# Nanobody replacements against a Flavobacterium IPExxxVDY family protein

The target is an IPExxxVDY family protein from Flavobacterium, possibly a single domain of it.

Target sequence: MKNLFRQKRTTVNTIELIDYPSNSLGFHLGQYLFKKGFNPCTILEKEDIYRLLITKDTSVKEQFGMYFYLFGNGDASFDTLSEMLVGLLAYPFDIKHFCNQYKAGKNALRFYDLDHYKMLHLPLDRIKDTFLIR

Starting nanobody, numbered sequentially along the chain: QVQLQESGGGLVQAGGSLRLSCVASGRTISNDLTVWFRQAPGKERKFVAAIWGGRTFYAESVKGRFTISRDNAKNTVHLQMNSLKPEDTAVYYCHSVDFDRPEKYWGKGTQVTVSS

Co-folded model of the target and the binder:
Amino acid sequence: MKNLFRQKRTTVNTIELIDYPSNSLGFHLGQYLFKKGFNPCTILEKEDIYRLLITKDTSVKEQFGMYFYLFGNGDASFDTLSEMLVGLLAYPFDIKHFCNQYKAGKNALRFYDLDHYKMLHLPLDRIKDTFLIR
Amino acid sequence: QVQLQESGGGLVQAGGSLRLSCVASGRTISNDLTVWFRQAPGKERKFVAAIWGGRTFYAESVKGRFTISRDNAKNTVHLQMNSLKPEDTAVYYCHSVDFDRPEKYWGKGTQVTVSS
Repeated sequence: MKNLFRQKRTTVNTIELIDYPSNSLGFHLGQYLFKKGFNPCTILEKEDIYRLLITKDTSVKEQFGMYFYLFGNGDASFDTLSEMLVGLLAYPFDIKHFCNQYKAGKNALRFYDLDHYKMLHLPLDRIKDTFLIR
Repeated sequence: QVQLQESGGGLVQAGGSLRLSCVASGRTISNDLTVWFRQAPGKERKFVAAIWGGRTFYAESVKGRFTISRDNAKNTVHLQMNSLKPEDTAVYYCHSVDFDRPEKYWGKGTQVTVSS
């Protein structure tokens, strides 16, 4: 029998995040997304998780730096490489920042390919400490 | 002791209006994310509307009919519900989230019944 009804638990609405434990990845994501004005019915995307874990602010430069971090961590996907190229074209005088992000990702333990939706209940501090996300 | 008290529920004819209030005591909720949820019998609790700072958020099913607002002088959040439909029948819950402490509070709910 084809398992056409097999459903992955990869969809979490933004409003569901506010009820995760207060020290968790999920609760911090909720605060982050509501501060950005996201619709509460919007589905949480993996990129939002990376933004919360990796970036220091919401600037466009930090978002491009995130892709250099992910590349250092082992993500050589077309999407990651494409965003790195766009970042170099958009911020040609910030290559030192991007190189530092690459080094930070390389020095972190590999996490980019984990199922982060299963980690939403875990304390954010412990996730960062466990994977050496600085 | 922080408490949230909902009021303004009741029985109303389809097409009618109700105004729900969520009054907080024990702390000021003016900087909280305040959310209205509703739960119909046998169904999961669903998002209705939220207010945080100057921003408001609405479920698609209520957009244009419901309006959330805040009265900081009375430490109260209101939900004005217009053009009510039988499918709006539910217990409506007020939920307040302080991201900074952090702390979360639920009200006990108020019944809204819309007859056809």

All structures and outcomes here are computed, each effect coming from a comparison of predicted interfaces and none from measurement.

## Candidate 1: F57L/D100S

Binder F57, in CDR2, rests on target F34, G37 and P40, while D100, in CDR3, grazes target Q31. The F57L/D100S variant's predicted affinity sinks far below that of the starting design, our incumbent. No reliable complex emerges, so neither replacement can be singled out.

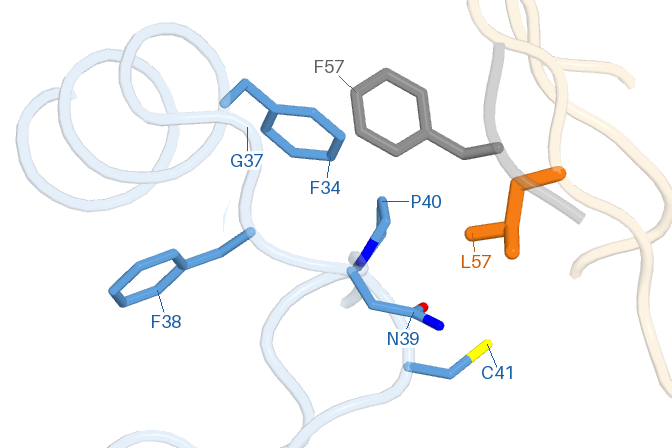
F57L near target F34, G37 and P40, with the old side chain gray, the new one orange and target residues blue. Each close-up shows one of several predicted models, with close polar atoms joined by dashes; only those that persist from model to model count as bonds in the text.

## Candidate 2: W52F/Y58L

In CDR2, W52 lies against the target's helical F34 and K35, and Y58 brushes target N39. If W52F/Y58L is made, binding is likely to be better, and this becomes the incumbent.

F52 keeps both partners, while L58 makes no lasting contact. Binder F99 gains target F34, D100 hydrogen-bonds to target Q31, and F57 trades target F34 for N39. The smaller ring may let neighboring residues settle, though Y58L could also contribute.

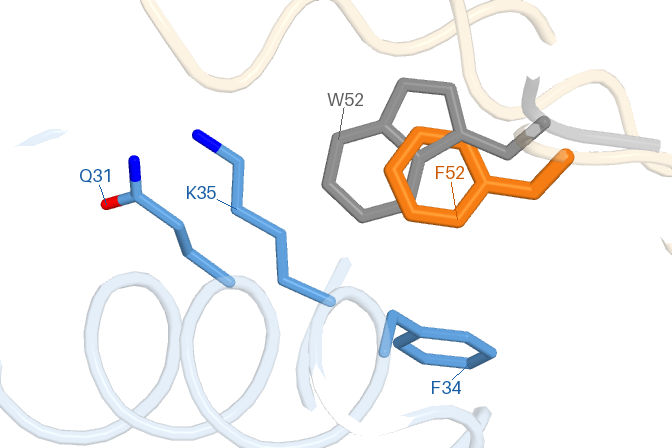
W52F beside target Q31, F34 and K35.

## Candidate 3: D98V/F99L

In CDR3, D98 only skims target F27, but F99 spreads across target I18, F27, G30, Q31 and F34. D98V/F99L leaves the predicted hold on the target much looser, with no dependable docking. Leucine probably cannot cover the ring's broad footprint, although valine may also disturb the loop.

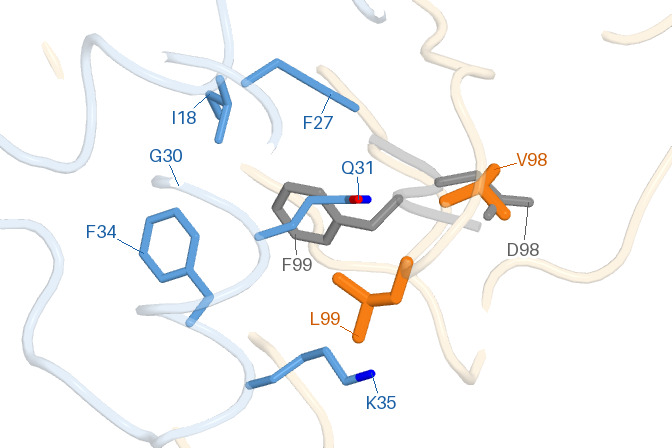
F99L and D98V near target I18, F27, Q31 and F34.

## Candidate 4: F99L/D100T

The same F99 replacement now accompanies one at D100, which hydrogen-bonds to target Q31 and forms a salt bridge with target K35. The computed effect of F99L/D100T is strongly detrimental. The binder cannot be placed with confidence, plausibly because a ring and a complementary charge disappear together.

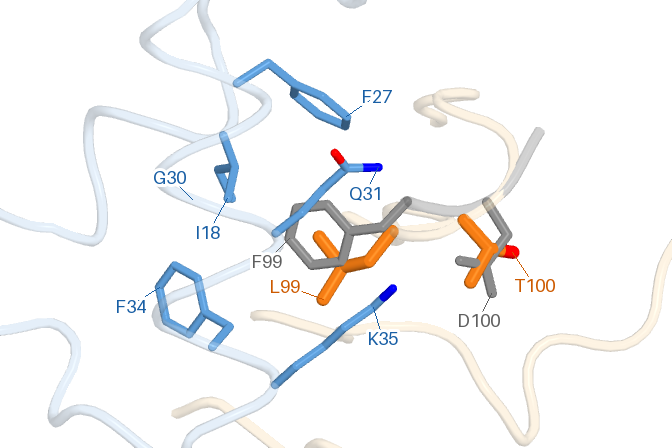
F99L and D100T near target F27, Q31, F34 and K35.

## Candidate 5: F52L/V97S

Binder F52 covers target F34 and K35, and V97, in CDR3, sits against target I18 and F27. With F52L/V97S, predicted binding deteriorates sharply, and no trustworthy arrangement appears. Both replacements remove nonpolar surface, and serine seems poorly suited to valine's greasy surroundings.

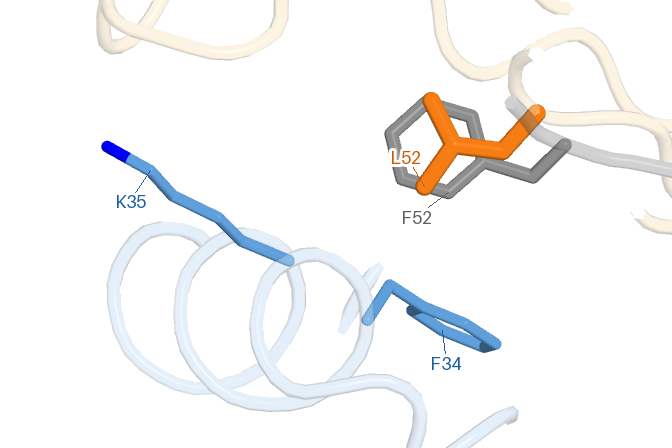
F52L beside target F34 and K35.

## Candidate 6: L33F/F57L

L33, in CDR1, nestles against target I18 and F34, while F57 now lies on target N39 and P40. Next to the incumbent, the L33F/F57L variant is predicted to bind far worse. A ring at 33 might crowd the target helices, but the docking is too uncertain to tell, and F57L has already figured in a loss.

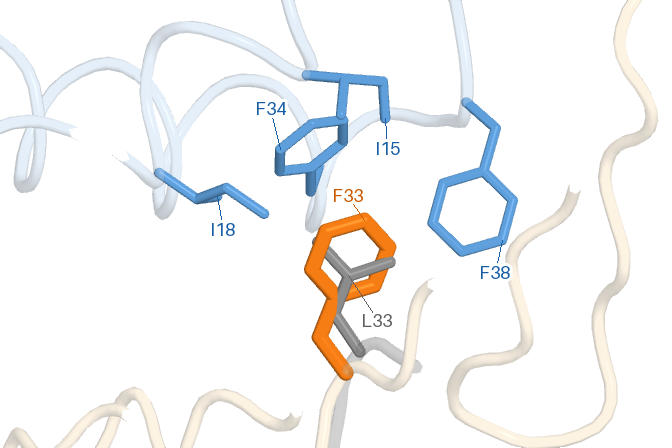
L33F near target I15, I18, F34 and F38.

## Candidate 7: T28S/F57Y

T28, in CDR1, has no persistent partner, and F57 meets the target loop at N39 and P40. The T28S/F57Y variant's affinity probably rises above the incumbent's, and both replacements are carried forward.

Y57 keeps the same partners and S28 stays uninvolved. A salt bridge appears between framework R45 and target D19, which may help, but the local contacts do not explain the gain.

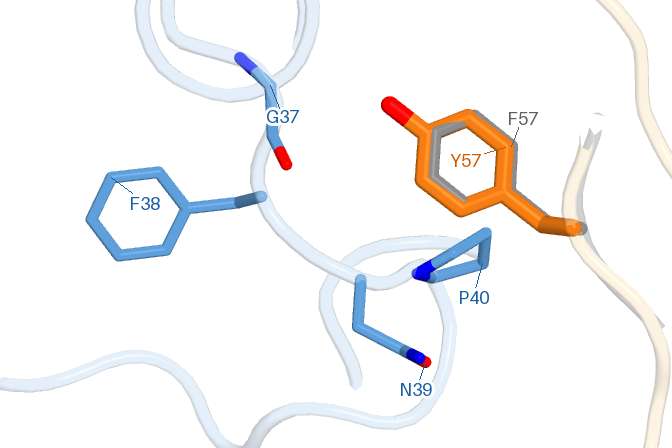
F57Y beside target G37, F38, N39 and P40.

## Candidate 8: H95F/D100N

In CDR3, H95 hydrogen-bonds to target D19, and D100 engages target Q31 and K35. If H95F/D100N is made, binding is likely to be much poorer.

F95 leans on target I18, which binder V97 loses, and N100 only grazes its former partners. A new backbone hydrogen bond from binder P102 to target S22 apparently cannot compensate. Phenylalanine cannot donate a hydrogen bond and asparagine lacks a charge, so both polar anchors are probably missed.

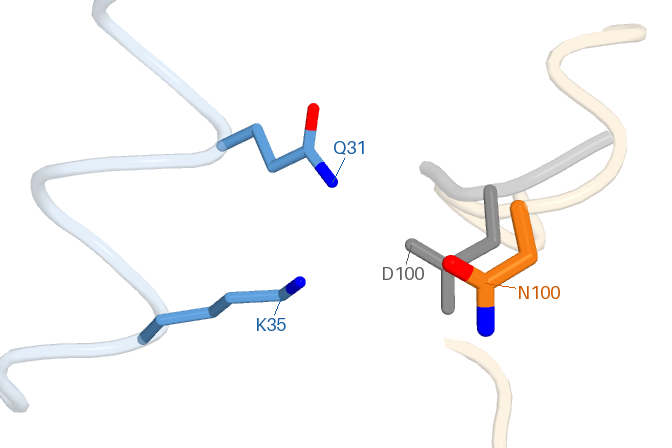
D100N beside target Q31 and K35.

## Candidate 9: F52M/P102Q

Binder F52 contacts target F34 and K35, and P102, in CDR3, rests on target S22 and F27. F52M/P102Q leaves the modelled grip looser than the incumbent's.

Both new residues keep those partners, and Q102 adds hydrogen bonds to target S22 and H28. Binder F37 and Y57 gain target I18 and F38, respectively, but L33 loses target I18 and H95 its bond to target D19. Exchanging rigid rings for flexible side chains may cost more than the new bonds return.

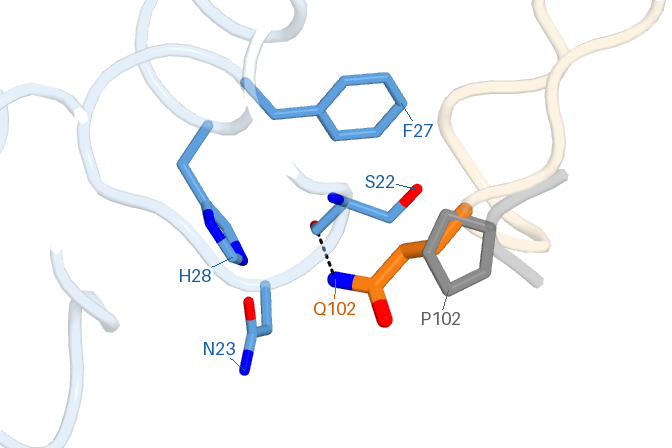
P102Q near target S22, F27 and H28.

## Candidate 10: P102G/K104L

P102 sits on target S22 and F27. K104, also in CDR3, lies along target F27 and hydrogen-bonds to the backbone of target I18 and Y20. The predicted effect of P102G/K104L is severely detrimental.

Both new residues make only glancing contact. Target I18 again passes from binder L33 to F37, and H95 releases target D19. Leucine's side chain cannot donate to backbone carbonyls, and glycine probably slackens the loop.

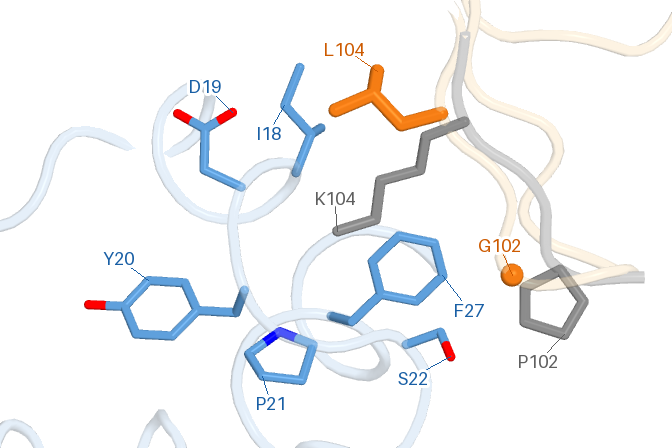
K104L and P102G near target I18, Y20, S22 and F27.

## Candidate 11: F52K/D98F

Binder F52 presses against target F34 and K35, while D98 just reaches target F27. For F52K/D98F, computed binding deteriorates greatly.

The nanobody docks differently, with K52 hydrogen-bonding to the backbone of target A90 and F98 brushing target V60. A positive charge beside target K35 could disfavor the original site, though the added ring may matter too.

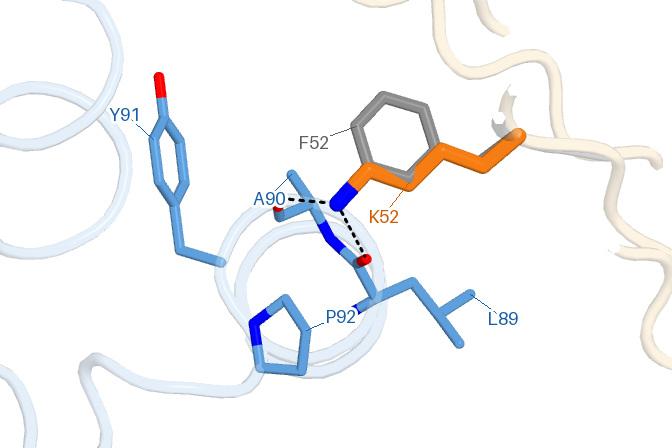
F52K near target L89, A90, Y91 and P92, with the old binder superposed on this candidate's pose.

## Candidate 12: D98P/K104R

D98 lies at the fringe of target F27, and K104 bonds to the backbone of target I18 and Y20. Next to the incumbent, the D98P/K104R variant is expected to bind far worse. No convincing complex forms. Arginine preserves the charge, so I suspect proline's constraint on the CDR3 backbone, without being able to separate the two.

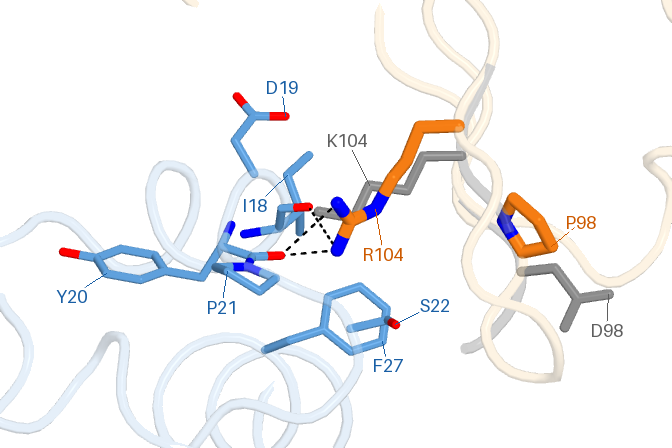
K104R and D98P near target I18, Y20 and F27.

## Candidate 13: T56Y/Y57G

In CDR2, T56 makes no regular contact, while Y57 lies on target N39 and P40. The T56Y/Y57G variant's affinity probably rises above the incumbent's, and it takes over.

Y56 and G57 touch the target only lightly, but binder L33 now reaches target F38, and A50 reaches both F38 and P40. Binder F37, F47 and R55 give up target I15, C41 and G37, respectively. Removing the side chain at 57 may let the target loop settle closer, although Y56 could share the credit.

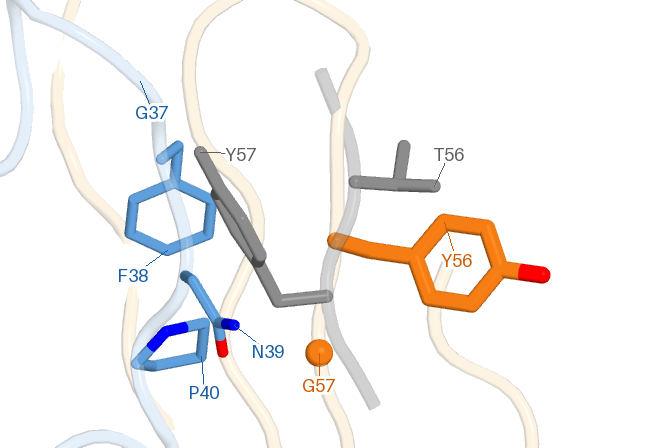
Y57G and T56Y beside target G37, F38, N39 and P40.

## Candidate 14: L33V/G57S

Binder L33 now spans target I18, F34 and F38, and G57 skims target F38 and P40. If L33V/G57S is made, binding is likely to be far poorer.

V33 retains only target F34, while S57 contacts target P40 and binder A50 loses it. Valine seems too short to span the hydrophobic patch, and serine may intrude on the closely fitted loop.

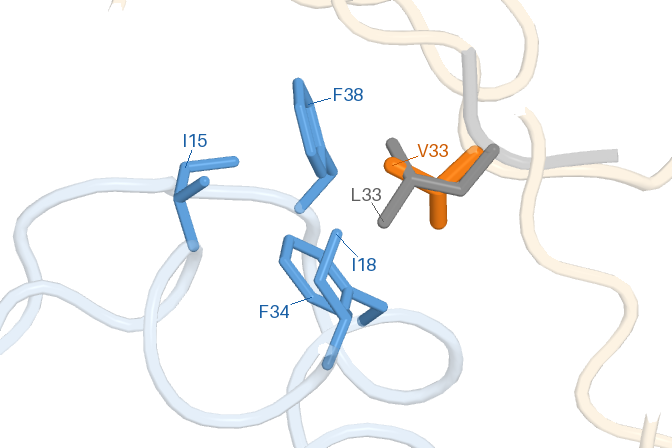
L33V near target I15, I18, F34 and F38.

## Candidate 15: F99L/P102V

Binder F99 bridges target I18, F27, G30, Q31 and F34, with P102 on target S22 and F27. F99L/P102V leaves the predicted hold looser.

V102 keeps proline's partners, but L99 retains only target Q31, adding a backbone hydrogen bond there. Binder F47 regains target C41, while F52 loses target K35 and H95 loses target I18. The shrunken footprint at 99 is the likeliest cause, consistent with the earlier F99L candidates.

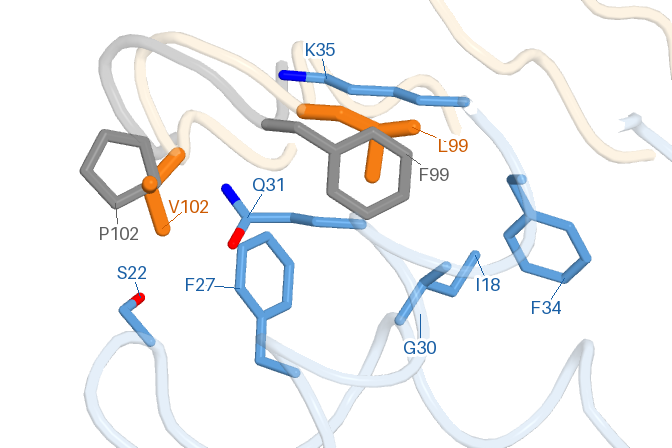
F99L and P102V near target I18, S22, F27, Q31 and F34.

## Candidate 16: F52Y/D98E

Binder F52 now touches target F34, K35 and F38, and D98 remains marginal at target F27. The modelled effect of F52Y/D98E is detrimental. Both new residues keep the same partners, and only binder H95's contact with target I18 disappears, so the contacts offer little explanation.

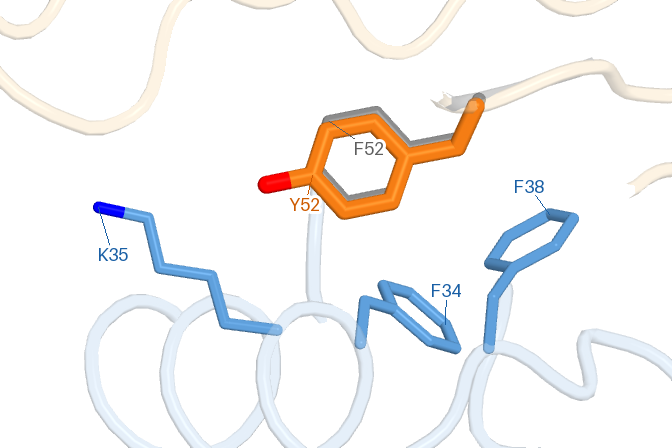
F52Y beside target F34, K35 and F38.

## Candidate 17: D100L/K104R

Binder D100 pairs with target K35, and K104 holds the backbone of target I18 and Y20 while lying on F27. With D100L/K104R, predicted binding deteriorates relative to the incumbent.

R104 preserves lysine's contacts and adds a hydrogen bond to target S22, whereas L100 merely brushes target Q31. The lost salt bridge is therefore the more plausible cost.

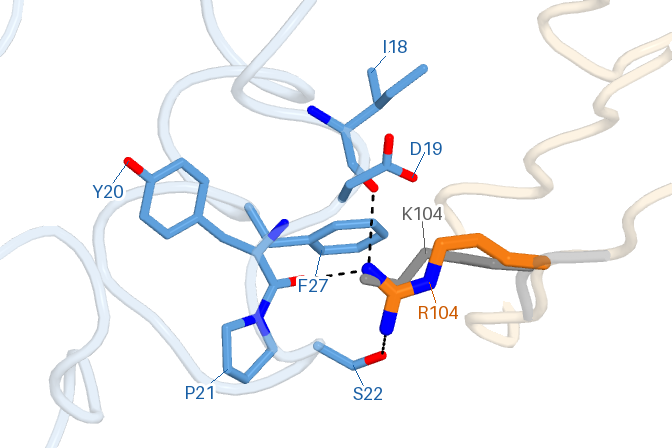
K104R near target I18, Y20, S22 and F27.

## The resulting design and what the target favors

Candidate 13 is the best overall, differing from the start by T28S/W52F/T56Y/F57G/Y58L. It is predicted to bind far better than the starting nanobody, through a confidently modelled interface.

Final sequence: QVQLQESGGGLVQAGGSLRLSCVASGRSISNDLTVWFRQAPGKERKFVAAIFGGRYGLAESVKGRFTISRDNAKNTVHLQMNSLKPEDTAVYYCHSVDFDRPEKYWGKGTQVTVSS

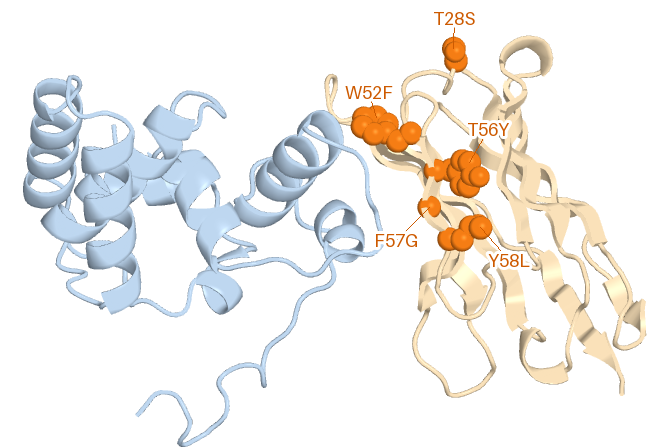
The final complex, with the target pale blue, the binder pale orange and side chains that differ from the start as orange spheres.

Because replacements came in pairs, preferences at single positions are inferences. The predictions favor hydrophobic coverage of target I18, F27, F34 and F38, supplied by leucine at binder 33, valine at 97 and phenylalanine at 52 and 99. Binder V35 and F47 cover target I15, and P102 fits against target S22 and F27. At binder 57, tyrosine is accommodated, but glycine alongside Y56 does best, apparently letting A50 meet target F38 and P40.

Around this core, the predictions favor a hydrogen-bond donor at binder 95 for target D19, an acid at 100 for target K35, and lysine at 104 for the backbone of target I18 and Y20, where arginine can make similar contacts. They argue against shrinking the core side chains, enlarging L33, putting a positive charge at 52 or stripping out these polar anchors. Replacing D98 or P102 also calls for caution, since every candidate that does so is predicted to bind worse.